Residue replacements in a minibinder against Leptonema CheW

The target is the CheW protein from Leptonema: MNREFLTWYVGEQIYGLELHRCKEVEKNLRLTPVPNAKTYIAGIVNLRGDVVTVIDLRQLLRKQTIERPERLQIIRLKSTGTQVAVIAEKIDDILSIADESLEPAGAHMEEQEGYYIQYVAITKKGPILILNSERLLAGRN

The starting minibinder has the sequence: SDKEFIKFLEESSIEQLESILNIVIALYEDSDDPSPEKRARLKRYIKIIEELIKEKRAEEELLQ

The two are predicted to dock like this:
């Protein structure tokens, strides 16, 4: 059985989300900084009246600090509560991935990555890190 | 595959299809995508999604 994923790049790493967990892609955004926010909060943006919190996966997963461009592109998650998006440096594609190609995360991952990554998808493009949308939306204590 | 994705689209709600349409348009408009085959595929998906939304909306109106 196959599932459909939206994939994108952050640096050389390919990430994915199940397509039905994605609300939209927005491009050319300038974020508003949030004073005293956690380092992985890149900022916020107002999208049609909704205040959306934007997460930097480099900071969240690998605690890497890099200079971000002024204008960004994001993938917004579907949510009935907290509005969250992730920065996508380059959108890749929609991929159909077979269940047998999805390996549960955590076995060989650093603790922080293991918490936010649900699967590692084995594909011809190499491994794709499938995010846990519920954990992104809920955050961590 | 194309067949699996199209079946996925056919089984999707109007709300899901509207989200997917936004996403596929974003992929289609990516200036860094060099593949004519990918652009043609994405253009076809846009057309299919638009028709599915139209059909599903018409069905909803008949049931109201």
């Amino acid at each position: 059985m196959n599932r459909e994923f939206l994939t994108w790049y952050v640096g050389e790493q390919i990430y994915g989300l199940e397509l039905h967990r994605c609300k939209e892609v927005e491009k050319n955004l300038r974020l508003t900084p949030v004073p005293n926010a956690k380092t992985y909060i890149a900022g916020i943006v107002n999208l049609r009246g909704d205040v959306v919190t934007v997460i930097d996966l480099r900071q969240l997963l690998r605690k890497q600090t890099i200079e971000r461009p002024e204008r960004l592109q994001i993938i917004r998650l579907k949510s009935t509560g907290t509005q969250v998006a992730v920065i996508a440096e380059k959108i890749d594609d929609i991929l159909s991935i077979a269940d047998e190609s999805l390996e549960p995360a955590g076995a060989h991952m650093e603790e922080q990555e293991g918490y936010y990554i649900q699967y590692v998808a084995i594909t011809k493009k190499g491994p794709i890190l499938i995010l846990n949308s519920e954990r992104l939306l809920a955050g961590r204590n | 595959s194309d067949k699996e994705f199209i079946k996925f689209l056919e089984e999707s709600s109007i709300e899901q299809l509207e989200s997917i349409l936004n996403i596929v348009i974003a992929l289609y408009e990516d200036s860094d995508d060099p593949s004519p085959e990918k652009r043609a595929r994405l253009k076809r998906y846009i057309k299919i999604i638009e028709e599915l939304i139209k059909e599903k909306r018409a069905e909803e109106e008949l049931l109201q």

All structures and effects described here are computed predictions, and none has been checked by experiment.

The first variant is S1T/D32S. Both binder residues lie in loops, with Ser1 grazing target Ser96 and Asp32 grazing target Lys90. Predicted binding after these replacements is on par with that of the parent sequence, which is kept. Thr1 and Ser32 make the same faint contacts, suggesting that little depends on them.

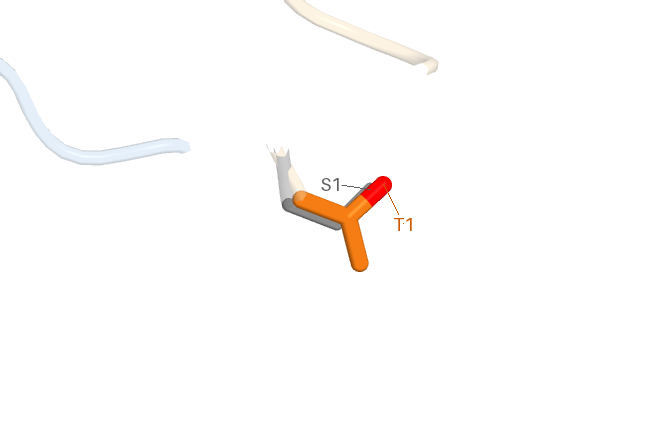
S1T, with no target residue near enough to draw; close-ups show the old side chain in gray, the new one in orange and target residues in blue. The close-ups each come from a single predicted structure, whose polar contacts are dashed; the text counts only contacts that most of the models share.

E15D/D30S alters the binder's second helix, where Glu15 has no lasting target contact and Asp30 lightly touches target Lys27, Lys90 and Ile91. Relative to the parent sequence, this variant is predicted to bind better, and both replacements are carried forward. Asp15 stays clear of the target, while Ser30 settles against target Ile91 and binder Leu27 gains contact with target Leu6 and Asp92. A neutral side chain may suit the nonpolar Ile91 better than a carboxylate does, although the two replacements are not tested separately.

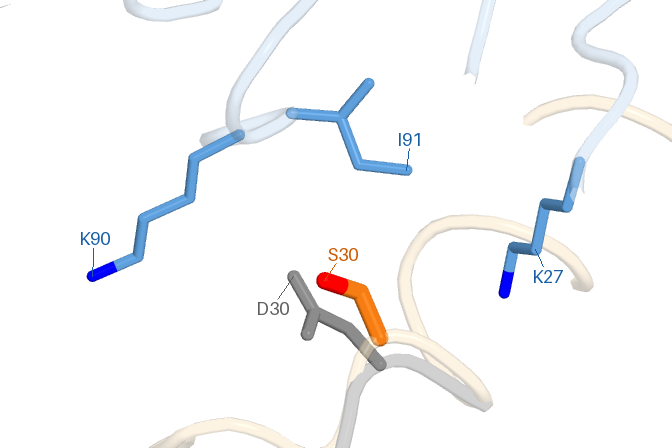
D30S beside target Lys27, Lys90 and Ile91.

F8N/L27H replaces two hydrophobic binder residues. Phe8, in the first helix, rests against target Glu4, Leu19 and His20, and Leu27 lies against target Leu6 and the strand from Ile91 to Ile94. The computed outcome is strongly negative for binding, and the parent sequence stays. Asn8 hydrogen-bonds to target Glu4 but leaves Leu19 and His20. His27 hydrogen-bonds to the backbone of target Asp92 but loses Leu6 and Ile94. The new polar bonds probably cannot repay the lost nonpolar packing.

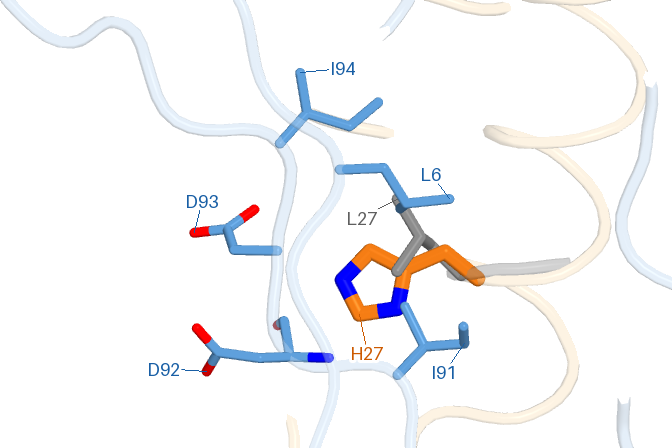
L27H with target Leu6 and Ile91 through Ile94.

F8H/R44Q again replaces binder Phe8, along with Arg44, a third-helix residue that does not engage the target. The predicted consequence is preserved binding, and neither replacement is adopted. His8 lies against target Glu4 and hydrogen-bonds to it, giving up Leu19 and His20, while Gln44 makes no contact. Position 8 apparently tolerates a polar ring, which casts suspicion on L27H in the previous variant.

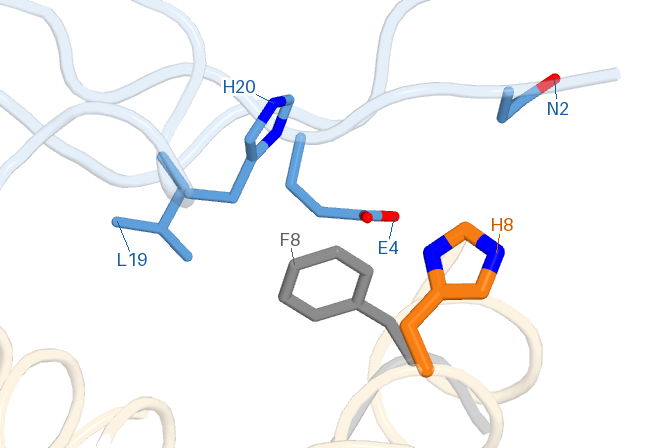
F8H with target Asn2, Glu4, Leu19 and His20.

In Q16E/I25T/S30N/D33G, binder Gln16 starts against target His20 and Ser30 against target Ile91, whereas Ile25 and Asp33 have no stable partners. Versus the parent sequence, the variant is expected to bind equally well, so the parent remains. Glu16 leaves His20 and only brushes target Lys78, and Thr25 and Gly33 stay out of contact. Asn30 keeps Ile91 and adds a hydrogen bond to target Gln73, so position 30 seems to accept either small, neutral, polar residue.

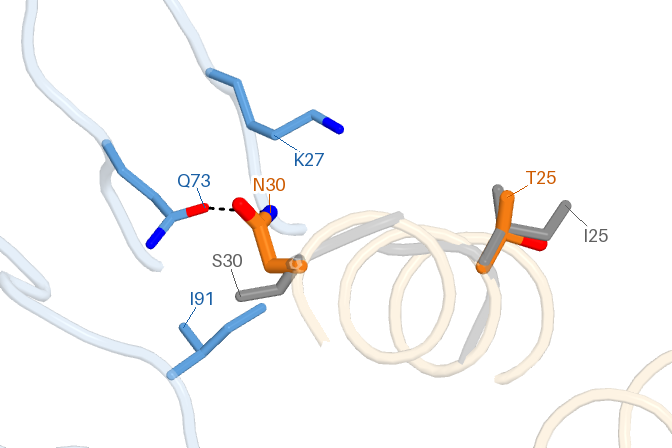
S30N and I25T with target Lys27, Gln73 and Ile91.

E4N/Q16E/P34Q/E61A spans the length of the binder. Its Glu4 contacts and hydrogen-bonds to target Asn2, Gln16 meets target His20, and Pro34 and Glu61 do not engage the target. Predicted binding after these replacements is better than that of the parent sequence, and all four are carried forward. Asn4 stays against target Asn2 and hydrogen-bonds to target Ser96. Glu16 and Gln34 graze target Lys78 and Lys90, respectively, and Ala61 makes no contact. The new hydrogen bond may help, as may removing a negative charge near the target's own Glu4, but no single replacement can be credited.

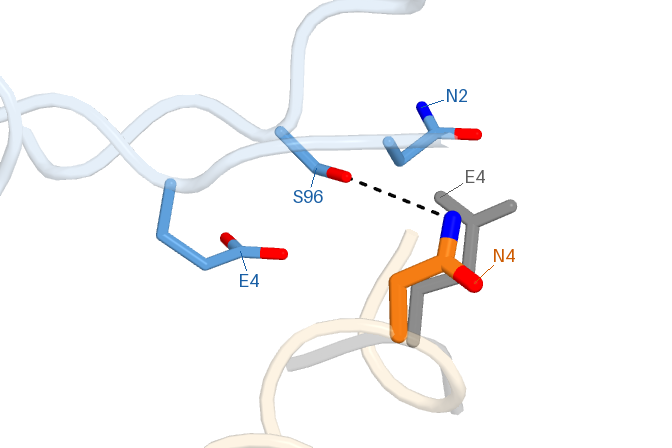
E4N with target Asn2, Glu4 and Ser96.

F5E/E16Y/I23L/K38R reaches into all three binder helices. Phe5 lies against target Glu4, Leu19 and Ile94, Ile23 against target Leu6, Leu19, Cys22 and Glu24, and Glu16 near target Lys78. Lys38 forms a salt bridge and a backbone hydrogen bond with target Asp92, touches Asp93 and sits near the like-charged Lys125. Relative to the parent sequence, this variant is predicted to bind far worse and is discarded. It cannot be placed reliably on the target, so its contacts are unknown. Putting a charge on the hydrophobic surface that Phe5 covers is a plausible cause.

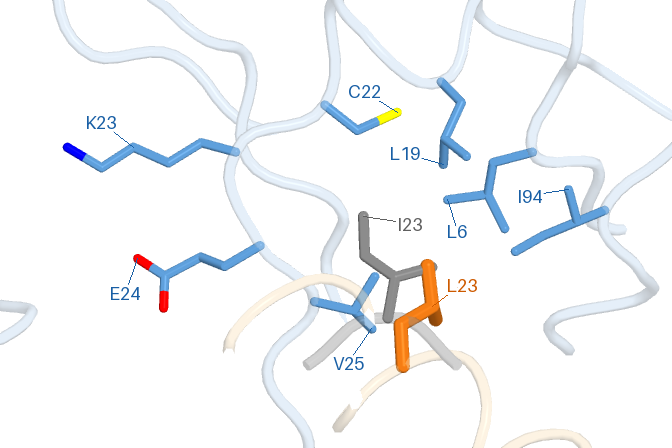
I23L with target Leu6, Leu19, Cys22 through Val25, and Ile94.

N4L/L27Y replaces binder Asn4, which contacts target Asn2 and Ser96, and Leu27, which reaches target Leu6 and Ile91 through Ile94. The computed effect on binding is strongly negative, leaving the parent sequence in place. Leu4 cannot make the hydrogen bond to target Ser96. Tyr27 hydrogen-bonds to target Asp93 and the Asp92 backbone but, like histidine, misses Leu6 and Ile94. Binder Ser30 also loses target Ile91, and Lys38 its salt bridge, suggesting that the ring fits poorly and displaces its neighbors.

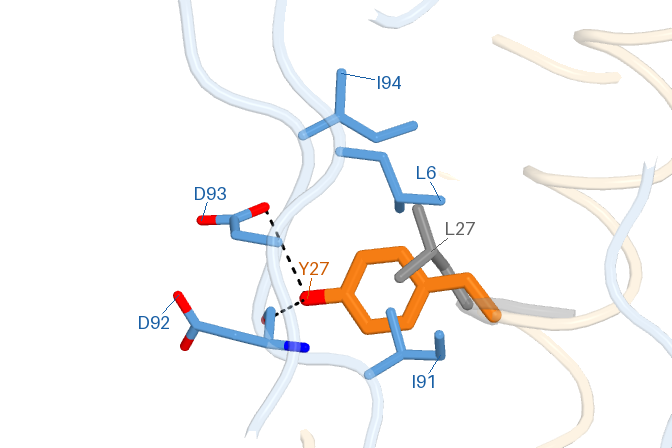
L27Y with target Leu6 and Ile91 through Ile94.

D33G/S35T changes the loop after the binder's second helix. In the current parent sequence, Asp33 forms a salt bridge with target Lys90, while Ser35 has no partner. The expected consequence is essentially unchanged binding, and the parent is retained. Neither new residue engages the target. The lost salt bridge evidently matters little, perhaps because water competes effectively for charges on a loop.

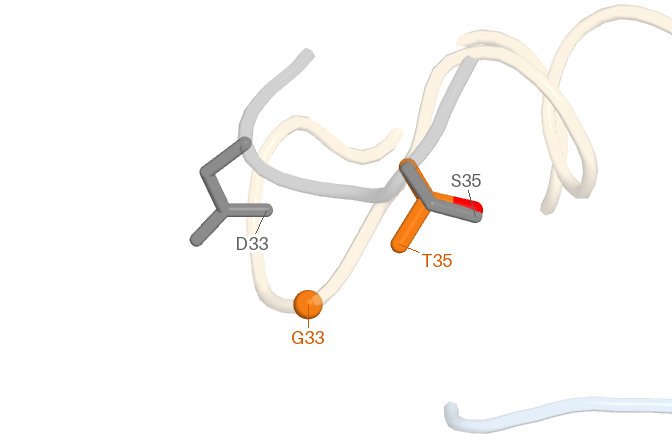
D33G and S35T, with the old binder laid onto the new pose and no target residue near enough to draw.

S1H/F5H/I23E/A26I replaces binder Ser1, which skims target Ser96, and three nonpolar residues. Phe5 and Ile23 share target Leu19 and reach Ile94 and Leu6, respectively, while Ala26 rests on target Val25. Versus the parent sequence, the variant is predicted to bind much more weakly and is set aside. No dependable binding arrangement emerges. Glu23 would bring a charge among hydrophobic residues, His5 would add polarity, and Ile26 might crowd its site, but these effects cannot be separated.

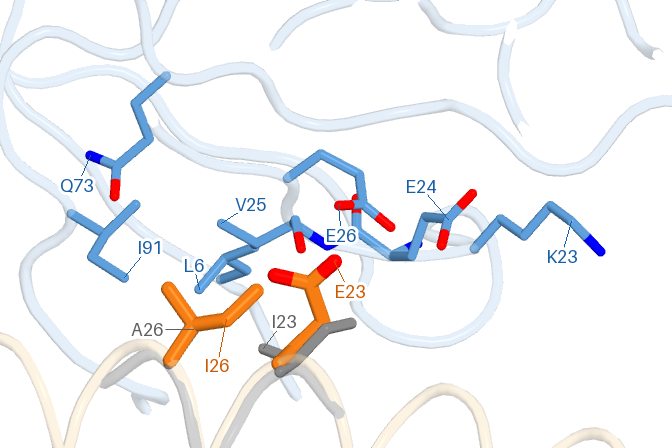
I23E and A26I laid onto the earlier design's pose, with target Leu6, Lys23 through Glu26, Gln73 and Ile91.

S19D/L27H pairs another replacement of binder Leu27, beside target Leu6 and Ile91 through Ile94, with one of Ser19, which touches target Lys23 and hydrogen-bonds to its backbone. Predicted binding is worse than that of the parent sequence, which stands. Asp19 trades the backbone bond for salt bridges to target Lys23 and Lys78. His27 retains only target Ile91 and Asp93, and binder Ser30 and Lys38 lose their Ile91 contact and Asp92 salt bridge. The new charge pairs seem insufficient to offset the poorer fit around position 27.

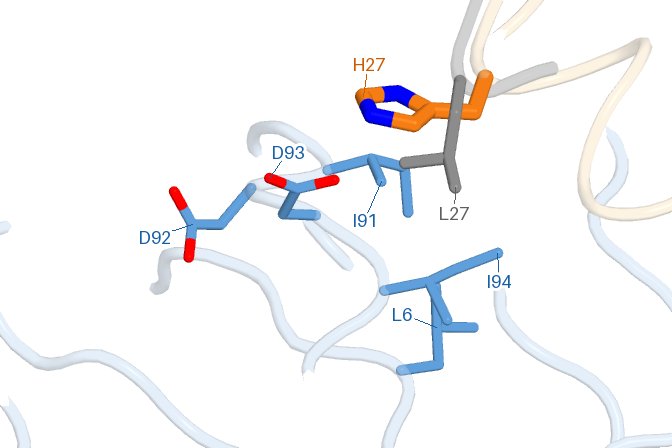
L27H in the S19D/L27H variant, with target Leu6 and Ile91 through Ile94.

F5L/F8I/A26G/K38L replaces both binder phenylalanines, which contact target Glu4 and Leu19, with Phe5 also reaching Ile94. It also replaces Ala26, on target Val25, and Lys38, at target Asp92 and Asp93. Relative to the parent sequence, modelled binding is far worse, and the variant is dropped. Leu5 and Ile8 reach only target Glu4, Gly26 scarcely meets Val25, and Leu38 cannot pair with the aspartates. Binder Leu27 also loses target Leu6. Hydrophobic character alone is apparently not enough when side chains are too short to cover the surface.

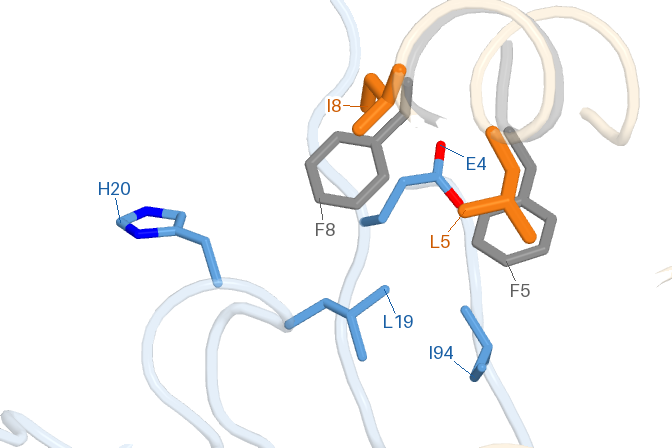
F5L and F8I with target Glu4, Leu19, His20 and Ile94.

N4D/F5Y/F8L/L27K alters the binder's contacts with target Asn2 and Ser96 through Asn4, with Glu4 and Leu19 through the phenylalanines, and with Leu6 and the Ile91 strand through Leu27. The computed outcome is very unfavorable for binding, so the parent sequence is kept. The complex is too uncertain for contacts to be assigned. Despite the nearby target aspartates, lysine may be a poor match for a site that includes Leu6, Ile91 and Ile94, though the other replacements could contribute.

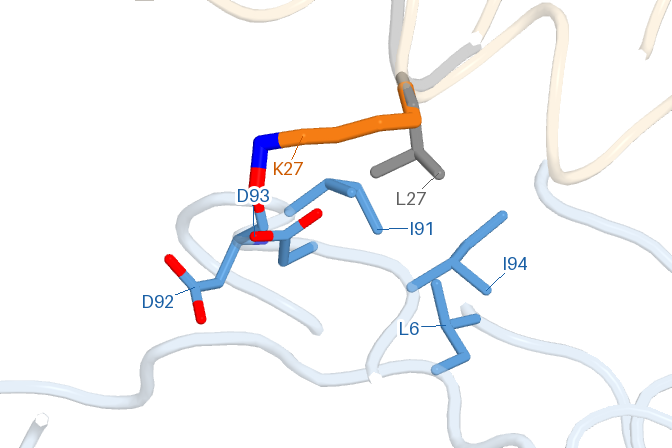
L27K with target Leu6 and Ile91 through Ile94.

E16I/A26S/L27E/E29K is confined to the binder's second helix. Glu16 brushes target Lys78, Ala26 meets target Val25, Leu27 lies on target Leu6 and the Ile91 strand, and Glu29 forms a salt bridge with target Lys27. The predicted consequence is greatly weakened binding, and nothing is carried forward. The variant finds no credible position on the target. Repulsion is one possible reason, since Glu27 would approach target Asp92 and Asp93, and Lys29 would face target Lys27.

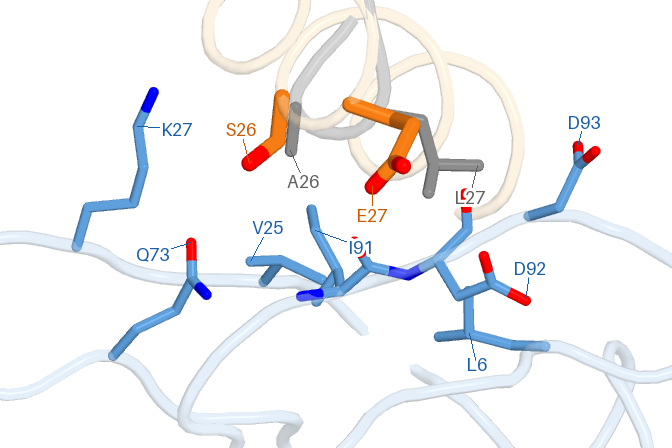
L27E and A26S laid onto the earlier design's pose, with target Leu6, Val25, Lys27, Gln73 and Ile91 through Asp93.

S19E/I20V/N22Y/L27H changes the same helix. Binder Ser19 and Asn22 hydrogen-bond to the backbone of target Lys23 and Val25, respectively, and Asn22 also touches Glu24. Binder Ile20 contacts target Leu19, and Leu27 occupies its site by target Leu6 and Ile94. Versus the parent sequence, this variant is expected to bind far worse and is not retained. Glu19 pairs with target Lys78 and Val20 keeps Leu19, but Tyr22 loses contact and His27 again misses Leu6 and Ile94. Losing both backbone hydrogen bonds probably compounds the poor fit at position 27.

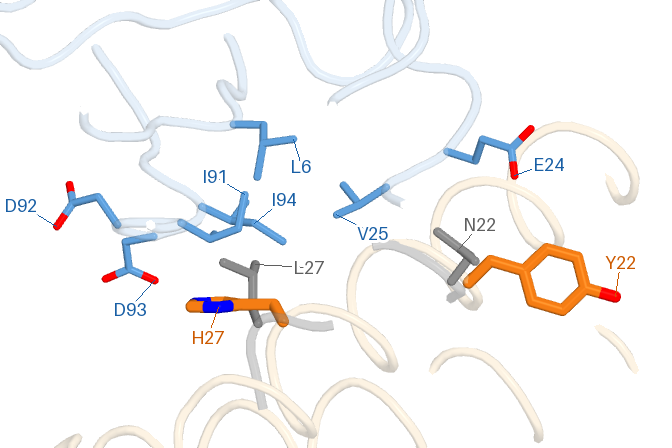
L27H and N22Y with target Leu6, Glu24, Val25 and Ile91 through Ile94.

S1A/F8W/L27F/D33E replaces binder Ser1, near target Ser96, Phe8, on target Glu4 and Leu19, Leu27, on target Leu6 and the Ile91 strand, and Asp33, paired with target Lys90. Predicted binding is much worse than that of the parent sequence, which is unchanged. Ala1 and Glu33 make no contact, while Trp8 keeps the Phe8 partners and adds a hydrogen bond to target His20. Phe27 misses target Leu6 and Ile94, and binder Asn4, Ser30 and Lys38 each lose an interaction. Because even a nonpolar ring shows this pattern, shape probably matters at position 27 as well as polarity.

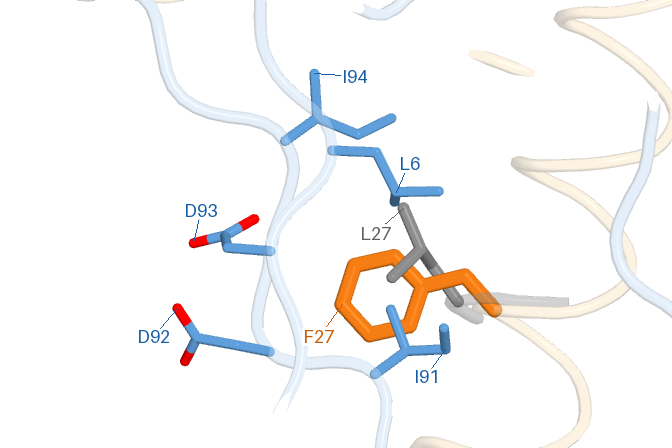
L27F with target Leu6 and Ile91 through Ile94.

The best design overall carries E4N/E15D/Q16E/D30S/P34Q/E61A. It has a confidently modelled interface and is predicted to bind far better than the starting minibinder. Its sequence is: SDKNFIKFLEESSIDELESILNIVIALYESSDDQSPEKRARLKRYIKIIEELIKEKRAEEALLQ

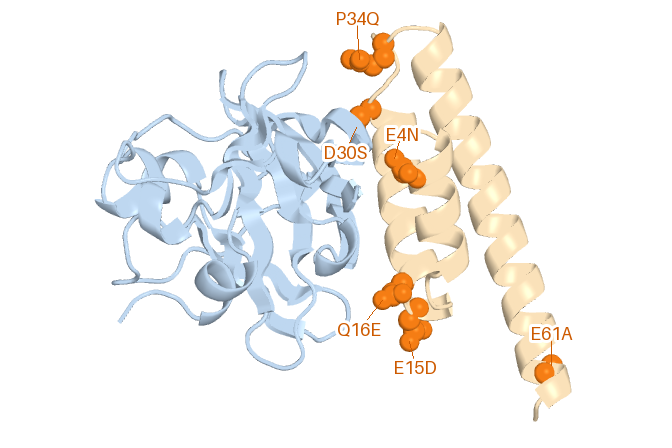
The final complex, with the target in pale blue, the binder in pale orange and side chains that differ from the start as orange spheres.

For this target, the predictions favor a hydrophobic center in which binder Phe5, Ile20, Ile23 and Leu27 cover target Leu6, Leu19, Ile91 and Ile94, with Ala26 against target Val25. Every variant that replaces Phe5, Ile23, Ala26 or Leu27 fares worse, although each also carries other replacements. Binder position 8 accepts either phenylalanine or histidine.

Around this center, the predictions favor small, neutral, polar binder residues: Asn4 near target Ser96, Ser19 and Asn22 at the backbone of target Lys23 and Val25, and serine or asparagine at position 30 beside target Ile91. Binder Lys38 and Arg41 complement target Asp92 and Asp93, whereas the loop salt bridge to target Lys90 appears dispensable. The changes to avoid are charges in the hydrophobic center, rings at position 27, and new polar contacts gained at the expense of close nonpolar packing.